# Substitutions in a minibinder against RlmC

The target was the 23S rRNA (uracil(747)-C(5))-methyltransferase RlmC from Halothiobacillus neapolitanus.

Target sequence: MHCAYFERGTCRSCGWLADPYADQLQRKMARCQSALTGLGGVWLPIVPSAETAFRNKAKMVVCGDASSPCLGILDADDDGIDLSNCPLYPTAITEAFEPLKQMIRRLGIPPYDVKKRQGELKYLLITVSEDDDSLMVRLVLRSDIWIERLRADLSTLTADLPHLAVLSVNIQPVHQAILEGEQEVILTDRETLTVHLNGLPFHLRPKSFFQTNTRVAEQLYATARSWVAEVAPVHMWDLFCGVGGFALHCADVIPGQVTGIEISAEAIASAQQSALELGLKNVSFHALGANEFIDQAVSLPQMPALVVVNPPRRGLGVGLCAFLDESVVQTVIYSSCNPESLARDLVMMPGFELVKAQVFDLFPHTAHSEVLAMLVRVR

Starting binder: MFEEQSKHLDKEEVEVLKYLFEKYGIKIGPEDYLYDFLLWMRMYKDYEDFDVDDIKEKFKEFYDLKQGN

The two are predicted to dock like this:
Amino acid sequence: MHCAYFERGTCRSCGWLADPYADQLQRKMARCQSALTGLGGVWLPIVPSAETAFRNKAKMVVCGDASSPCLGILDADDDGIDLSNCPLYPTAITEAFEPLKQMIRRLGIPPYDVKKRQGELKYLLITVSEDDDSLMVRLVLRSDIWIERLRADLSTLTADLPHLAVLSVNIQPVHQAILEGEQEVILTDRETLTVHLNGLPFHLRPKSFFQTNTRVAEQLYATARSWVAEVAPVHMWDLFCGVGGFALHCADVIPGQVTGIEISAEAIASAQQSALELGLKNVSFHALGANEFIDQAVSLPQMPALVVVNPPRRGLGVGLCAFLDESVVQTVIYSSCNPESLARDLVMMPGFELVKAQVFDLFPHTAHSEVLAMLVRVR
Amino acid sequence: MFEEQSKHLDKEEVEVLKYLFEKYGIKIGPEDYLYDFLLWMRMYKDYEDFDVDDIKEKFKEFYDLKQGN
Repeated sequence: MHCAYFERGTCRSCGWLADPYADQLQRKMARCQSALTGLGGVWLPIVPSAETAFRNKAKMVVCGDASSPCLGILDADDDGIDLSNCPLYPTAITEAFEPLKQMIRRLGIPPYDVKKRQGELKYLLITVSEDDDSLMVRLVLRSDIWIERLRADLSTLTADLPHLAVLSVNIQPVHQAILEGEQEVILTDRETLTVHLNGLPFHLRPKSFFQTNTRVAEQLYATARSWVAEVAPVHMWDLFCGVGGFALHCADVIPGQVTGIEISAEAIASAQQSALELGLKNVSFHALGANEFIDQAVSLPQMPALVVVNPPRRGLGVGLCAFLDESVVQTVIYSSCNPESLARDLVMMPGFELVKAQVFDLFPHTAHSEVLAMLVRVR
Repeated sequence: MFEEQSKHLDKEEVEVLKYLFEKYGIKIGPEDYLYDFLLWMRMYKDYEDFDVDDIKEKFKEFYDLKQGN
């Protein structure tokens, strides 16, 4: 992939872009294997991505001034670099930047100046549904004083951006490099962006986590479903289930119950909506933390033979690893964004061995990886 | 200040960052360095979620970038 920003040295987000993509894939596979050295298992071929137009979400720092806004990143001097032509984005995202800049100009919304700690608009996030190019736009503002002006401008913005489905404002009032505050205000009638993965409907909200590479995410979930079908468990848990990606993909191969656990109540609401639309009777979703759930699990009538986990970069931790190791669970399917924490967690579950693993390249041109691992009880 | 910029981080992350600031000779007080590092991690390197090992690795990369290397 050619990127003018990378060639000029103004953007370094794609740290591996200098390498041919085939070499990147070999390097990523080797890094994941090295992290799991001595743990066994058969490594399946890495799942590649498109090299361009694959990222369904843009996260832009807003810079410049209200009359000439800049969407992109900050350089070493905290001056803005516009990334409106980044080759990672689909056309629907790239074409949205100019209407959104015109909205900033029209309303006079001052970009947040990091050096002076003055202004209002900190970040602009765009998510696209590749179903129909519909967009969810999130504006992260220092204060709420722009909400009514934005609401009054909706008809003008929608005329310039006809695929806009969801517009929200997040209030982040502090000078901290965090991407959101506690308050979210949806300005549109629609509150969710609908995305189909492998024909299944998912509903994204402004605060929802969702994989940024739709096509590779479909292969990740389909592979997990295939592995679950090989094991043929009666019951399944999906811990850290998010909007229900793994649970909903696997539900049709589980004759018993699928239980999804996720701390985000918004993500659970989205997962429940998807299950209802699919007519699924054997899936339940609960908004609580995984450790809190396992503390309650001693009172549940049936333990599953298979558990799916997709934890944050820190991994499962000692408590959840000990629970799984001491339980009747026979198979753990572990989706990991951090092979080092996967390796540490497996050491803490000596009753399991790594049987097979596969890398999914959700993040081309970077060191980021996703590993799907099948862990099978040996003791 | 550093404390204001780090309020959202856990105790272990704060301790590692203070160590790295001392190791690389970065004065605690001009919080713009911490702000810039965290923004770079979350927005540019796509580490919205990270552990202390990520911080150690990426802090060196960011320091080299700021030095013009």

All structures and effects on binding described here were computed, and none was tested experimentally.

## 1. Q5→H and L39→Y

The predicted outcome of Q5→H and L39→Y for engagement of the target was a large loss. In the binder's opening loop, H5 still lay against target H175 and added a hydrogen bond to its backbone. On helix 2, Y39 retained the leucine's contacts with target V61, L74 and Y123 and also reached A177. However, binder M43 lost touch with target M60 and L179. The larger ring may have disturbed neighboring packing, although either substitution could have been responsible.

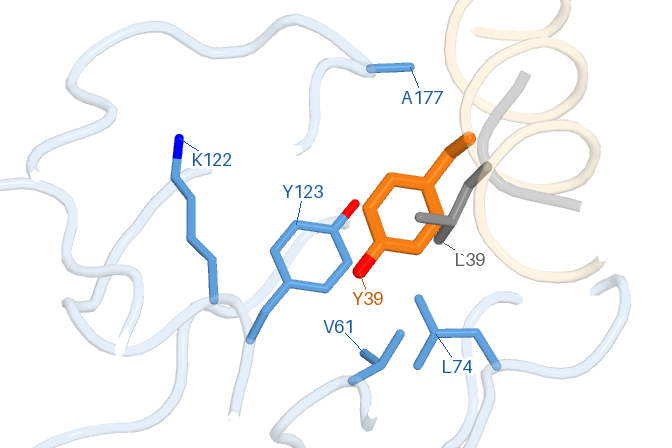
L39→Y near target V61, L74, Y123 and A177, with the old side chain gray, the new one orange and target residues blue. The close-ups each come from a single predicted structure, whose polar contacts are dashed; only those that persist from model to model count as bonds in the text.

## 2. E48→D

Taken on its own, E48→D appeared binding-neutral in the model. In the loop after binder helix 2, the glutamate had formed a salt bridge with target K59 and packed against K59 and L179. The shorter aspartate kept only the bridge, suggesting that charge mattered more than packing. The starting binder remained the best design so far.

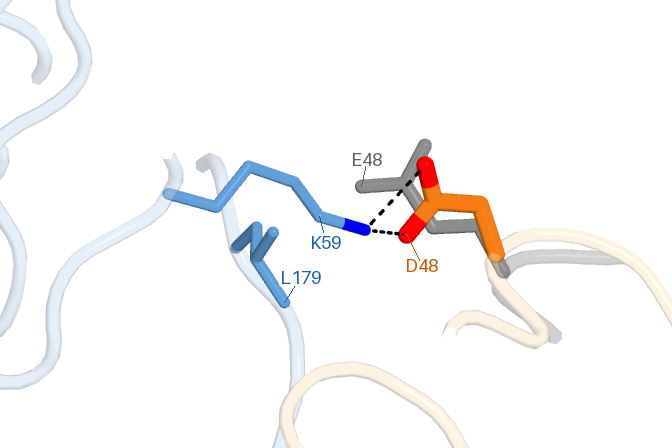
E48→D beside target K59 and L179.

## 3. Y35→R and R42→N

Predicted affinity after Y35→R and R42→N, both on helix 2, stood far below that of the best design so far. Binder Y35 had rested against target V114, H175, Q176 and A177. Arginine kept only H175 and brought a positive charge close to target R117. Binder N42 preserved the hydrogen bonds to target K59 and A177 and added contact with L179, but the pose shifted. Lost aromatic packing and charge repulsion were plausible causes, though neither substitution was tried alone.

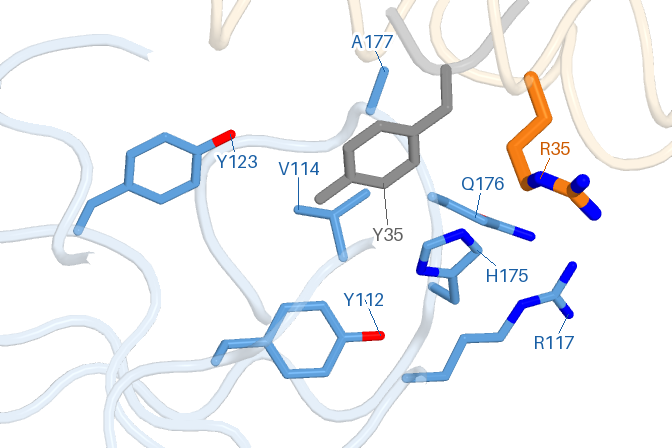
Y35→R among target V114, R117, H175, Q176 and A177.

## 4. Y47→L

With Y47→L in place, the binder roughly matched the best design so far in predicted binding, and the substitution was not kept. This loop tyrosine had lain against target R313 and H368, whereas leucine found no lasting partner. The ring's contacts therefore seemed dispensable.

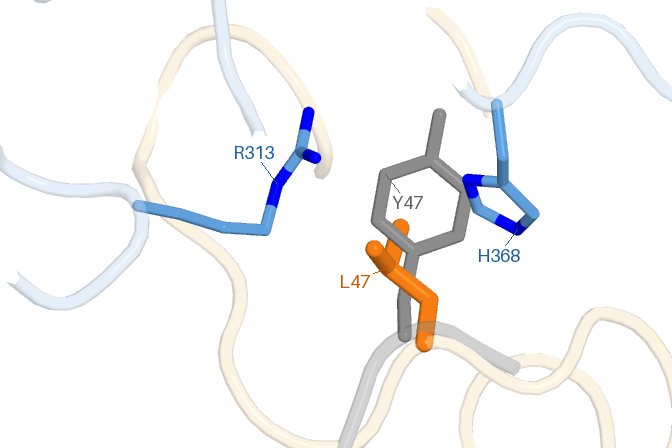
Y47→L near target R313 and H368.

## 5. Y47→F and E61→K

The mutant carrying Y47→F and E61→K was predicted to be strongly affinity-reducing. Binder F47 touched target R313 but no longer H368. On helix 3, K61 grazed target G15, where the glutamate had lacked a stable contact. The pose moved, and binder L39 separated from target V61 and L74. Since leucine had been tolerated at 47, losing the H368 contact was an unlikely explanation. The charge reversal may have contributed, but it was not isolated.

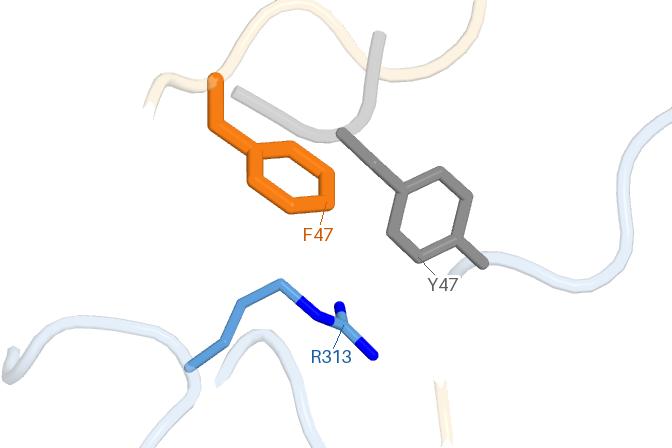
Y47→F near target R313, with the earlier binder superimposed on the new pose.

## 6. L39→I and E48→V

The computed outcome of L39→I and E48→V for binding was a large loss. Isoleucine, which branches closer to the backbone, kept target Y123 and gained A177 but left V61 and L74. Binder V48 traded the salt bridge with target K59 for contact with F209. Altered hydrophobic fit, the missing charge or both could have accounted for the result.

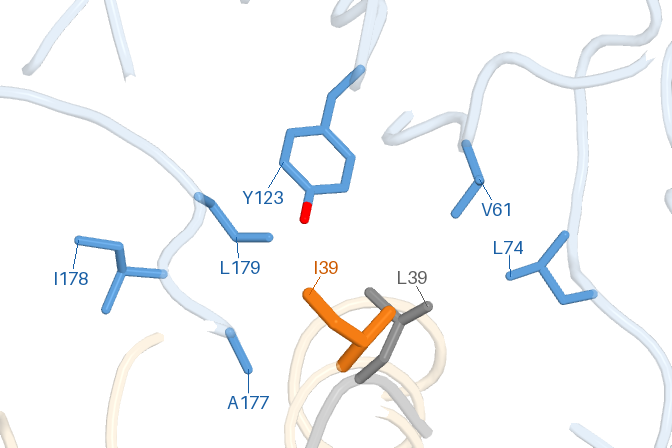
L39→I among target V61, L74, Y123 and A177.

## 7. L65→F

Taken on its own, L65→F appeared to favor binding in the model. The leucine on binder helix 3 had made no persistent target contact, while phenylalanine settled against target D75 and A76. Binder R42 also gained contact with target L179, and binder E57 formed a salt bridge with target R31, although binder L39 lost V61 and L74. The larger ring probably reached surface that leucine could not cover. This mutant became the best design so far.

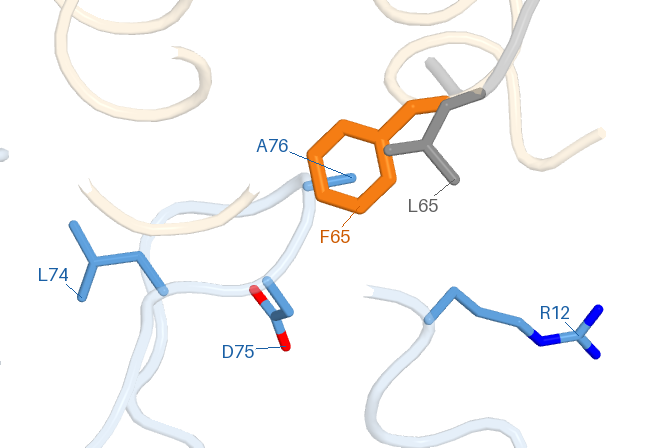
L65→F beside target D75 and A76.

## 8. K7→N

Predicted affinity after K7→N stood far below that of the best design so far. In the binder's opening loop, lysine had only brushed target Q176, and asparagine formed a hydrogen bond with it. Meanwhile, binder M43 lost target L179, and binder Y44 lost both its packing against target I73 and its backbone hydrogen bond to S13. Those losses may have outweighed the new bond, though the contacts did not reveal why they occurred.

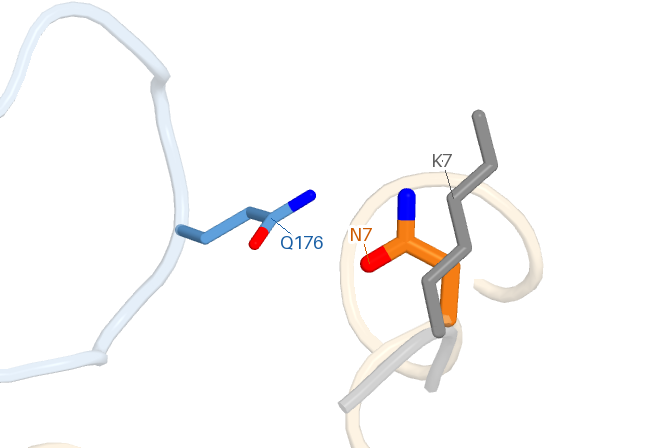
K7→N beside target Q176.

## 9. Y35→I and D51→L

With Y35→I and D51→L in place, the binder was predicted to underperform the best design so far by a wide margin. The substitutions removed the ring lying against target V114 and H175 through A177, along with a loop carboxylate bonded to target N338 and R344. The mutant could not be placed reliably, so its contacts were unknown. Like mutant 3, it lacked Y35, which again hinted at a role for that ring.

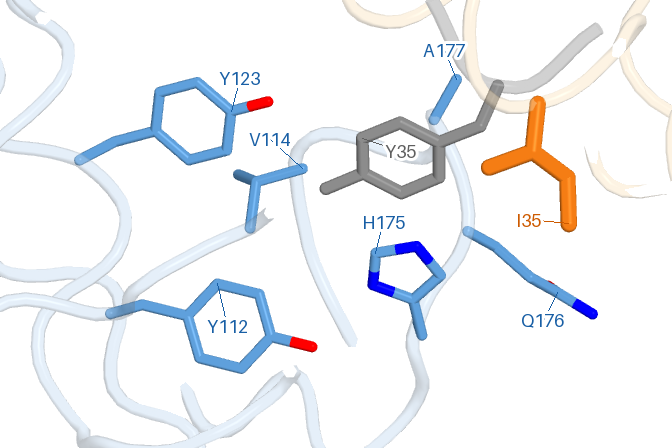
Y35→I with target V114, H175, Q176 and A177.

## 10. E48→R

The E48→R mutant was classified by prediction as affinity-reducing. Arginine gave up the salt bridge with target K59 and lay against F209 instead, while binder D51 lost its bridge to target R344. Together with the aspartate and valine results, this suggested that position 48 suited an acid able to pair with K59.

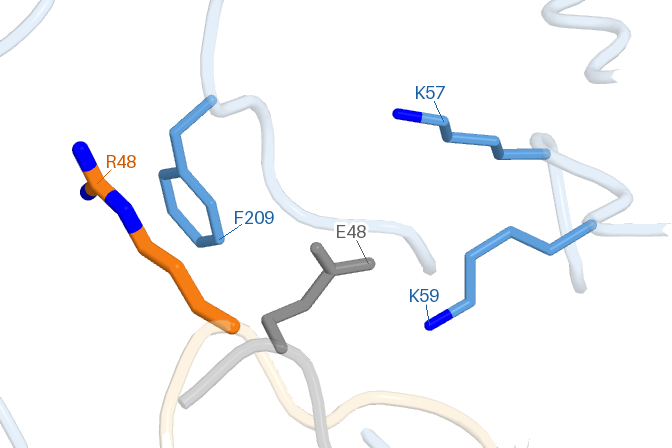
E48→R near target K59 and F209.

## 11. D51→T

The predicted outcome of D51→T for engagement of the target was essentially no change, and it was not carried forward. Threonine lost the bonds to target N338 and R344 but packed against R313 and R314. Binder E4 also gained a salt bridge with target R117, so the changes may have offset one another. An acid at 51 seemed optional, which shifted suspicion in mutant 9 toward Y35→I without clearing leucine.

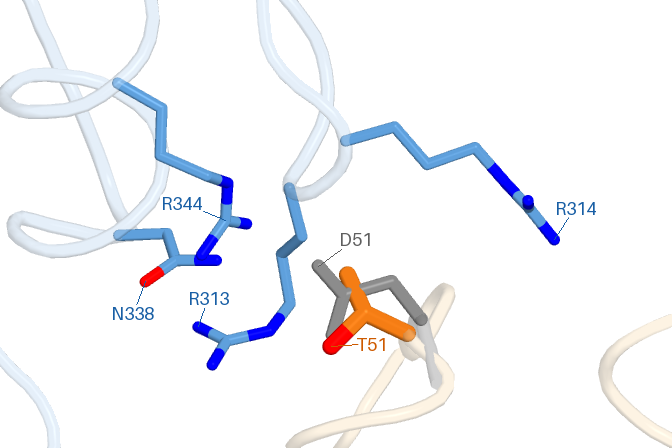
D51→T among target R313, R314, N338 and R344.

## 12. K7→I and L38→Y

Taken together, K7→I and L38→Y appeared to strongly disfavor binding in the model. Binder K7 and L38, the latter on helix 2, had made only glancing contact with target Q176 and A177, respectively. No trustworthy pose emerged for the mutant. Tyrosine may have crowded the interface, or the loop may have depended on lysine, but the contacts could not settle this.

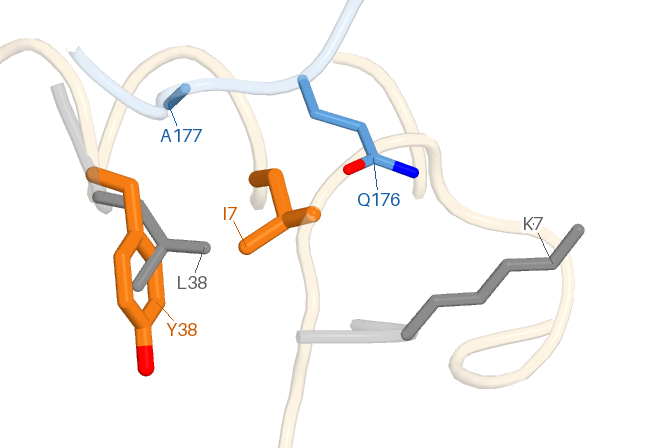
K7→I and L38→Y near target Q176 and A177, with the mutant overlaid on the earlier design's pose.

## 13. E13→Q

Predicted affinity after E13→Q stood about level with that of the best design so far, so E13 stayed. Removing this charge on binder helix 1 reduced a salt bridge with target R314 to a light touch. The bridge seemed expendable, perhaps because binder D10 could pair with the same arginine.

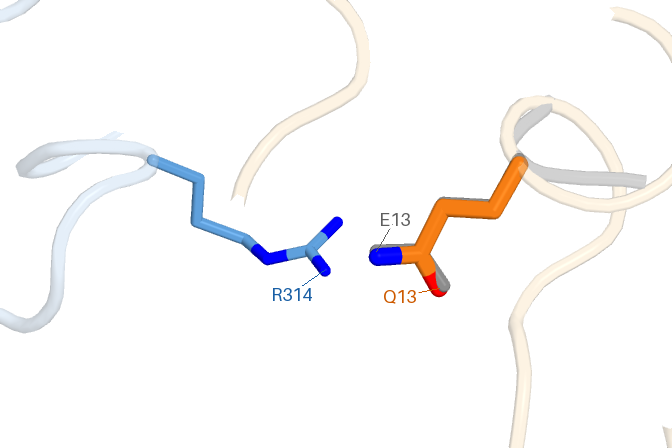
E13→Q beside target R314.

## 14. Y47→W

With Y47→W in place, the binder fell far short of the best design so far in predicted binding. Tryptophan left target R313 and H368 for Y123 as the pose shifted. Binder L39 lost its own contact with target Y123, and binder Y35 lost V114. Because leucine had been tolerated without any stable contact, the likely problem was the bulky indole favoring a different arrangement.

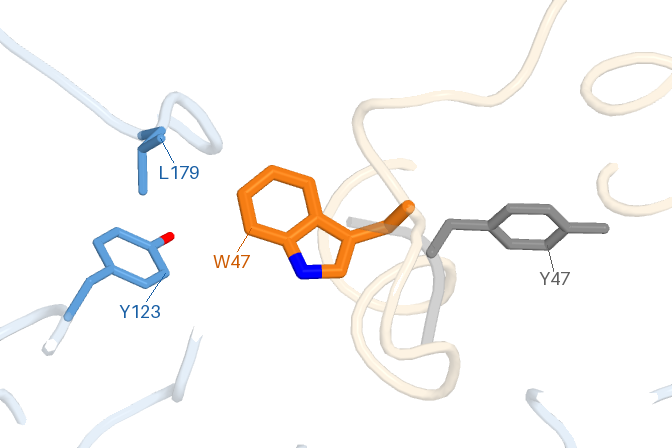
Y47→W near target Y123 and L179, with the earlier binder superimposed on the new pose.

## 15. Q5→T and Y44→E

The mutant carrying Q5→T and Y44→E was predicted to be affinity-enhancing, and it became the best design so far. Binder Q5 had by now been hydrogen-bonded to the backbone of target H175, whereas T5 only skimmed H175 and Q176. On helix 2, E44 preserved the tyrosine's hydrogen bonds and packing around target R12, S13 and I73. A negative charge may have suited the neighborhood of R12, although no salt bridge formed there. Binder E4 did bridge to target R117, but it had also done so in the neutral mutant 11. Neither substitution could be credited alone.

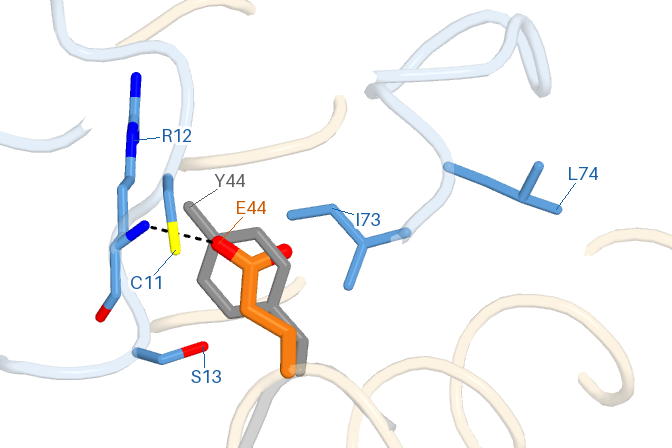
Y44→E among target R12, S13 and I73.

## 16. R42→E and K66→E

The computed outcome of R42→E and K66→E for binding was a large loss. Binder E42 kept its backbone bond to target K59 and its contact with L179, but lost the hydrogen bond to the backbone of A177. On helix 3, E66 exchanged a hydrogen bond to target A76 for a salt bridge with R12, while binder E44 lost its contacts with R12. The acids may have competed for that arginine, and glutamate could not stand in for either basic residue as a donor to a backbone carbonyl.

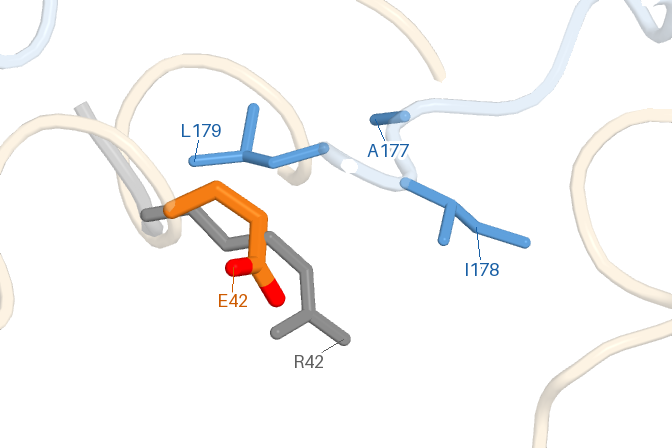
R42→E near target A177, I178 and L179.

## The final design

The best design overall was mutant 15, which combined L65→F with Q5→T and Y44→E. Its interface was modeled with confidence, and its predicted binding was far better than that of the starting binder.

Final binder: MFEETSKHLDKEEVEVLKYLFEKYGIKIGPEDYLYDFLLWMRMEKDYEDFDVDDIKEKFKEFYDFKQGN

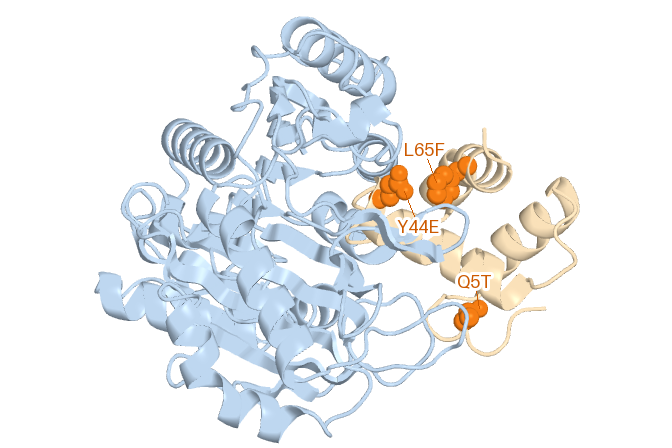
The final complex, with the target pale blue, the binder pale orange and the side chains that differ from the start as orange spheres.

## What the predictions favored

Binder helix 2 carried much of the modeled interface. The predictions favored an aromatic Y35 against target V114 and H175 through A177, leucine at 39 beside target L74 and Y123, and a hydrogen-bond donor at 42 for the target backbone at A177. Those preferences rested on paired substitutions, and the hydrophobic M43, against target K59 through V61 and L179, was never varied.

Single substitutions gave firmer support for an aromatic ring at binder position 65 against target D75 and A76, an acid at 48 facing target K59, and lysine over asparagine at 7. Glutamate at 44 and threonine at 5 were favored as a pair. Binder acids complemented the target's many arginines, yet the charges at 13 and 51 were individually replaceable, as was the ring at 47.

The predictions disfavored tryptophan at 47, arginine at 48, and the joint reversal of charge at 42 and 66. Mutants that placed tyrosine at 38 or 39 also fared poorly, and a new hydrogen bond or salt bridge was no assurance of improvement when established contacts were lost.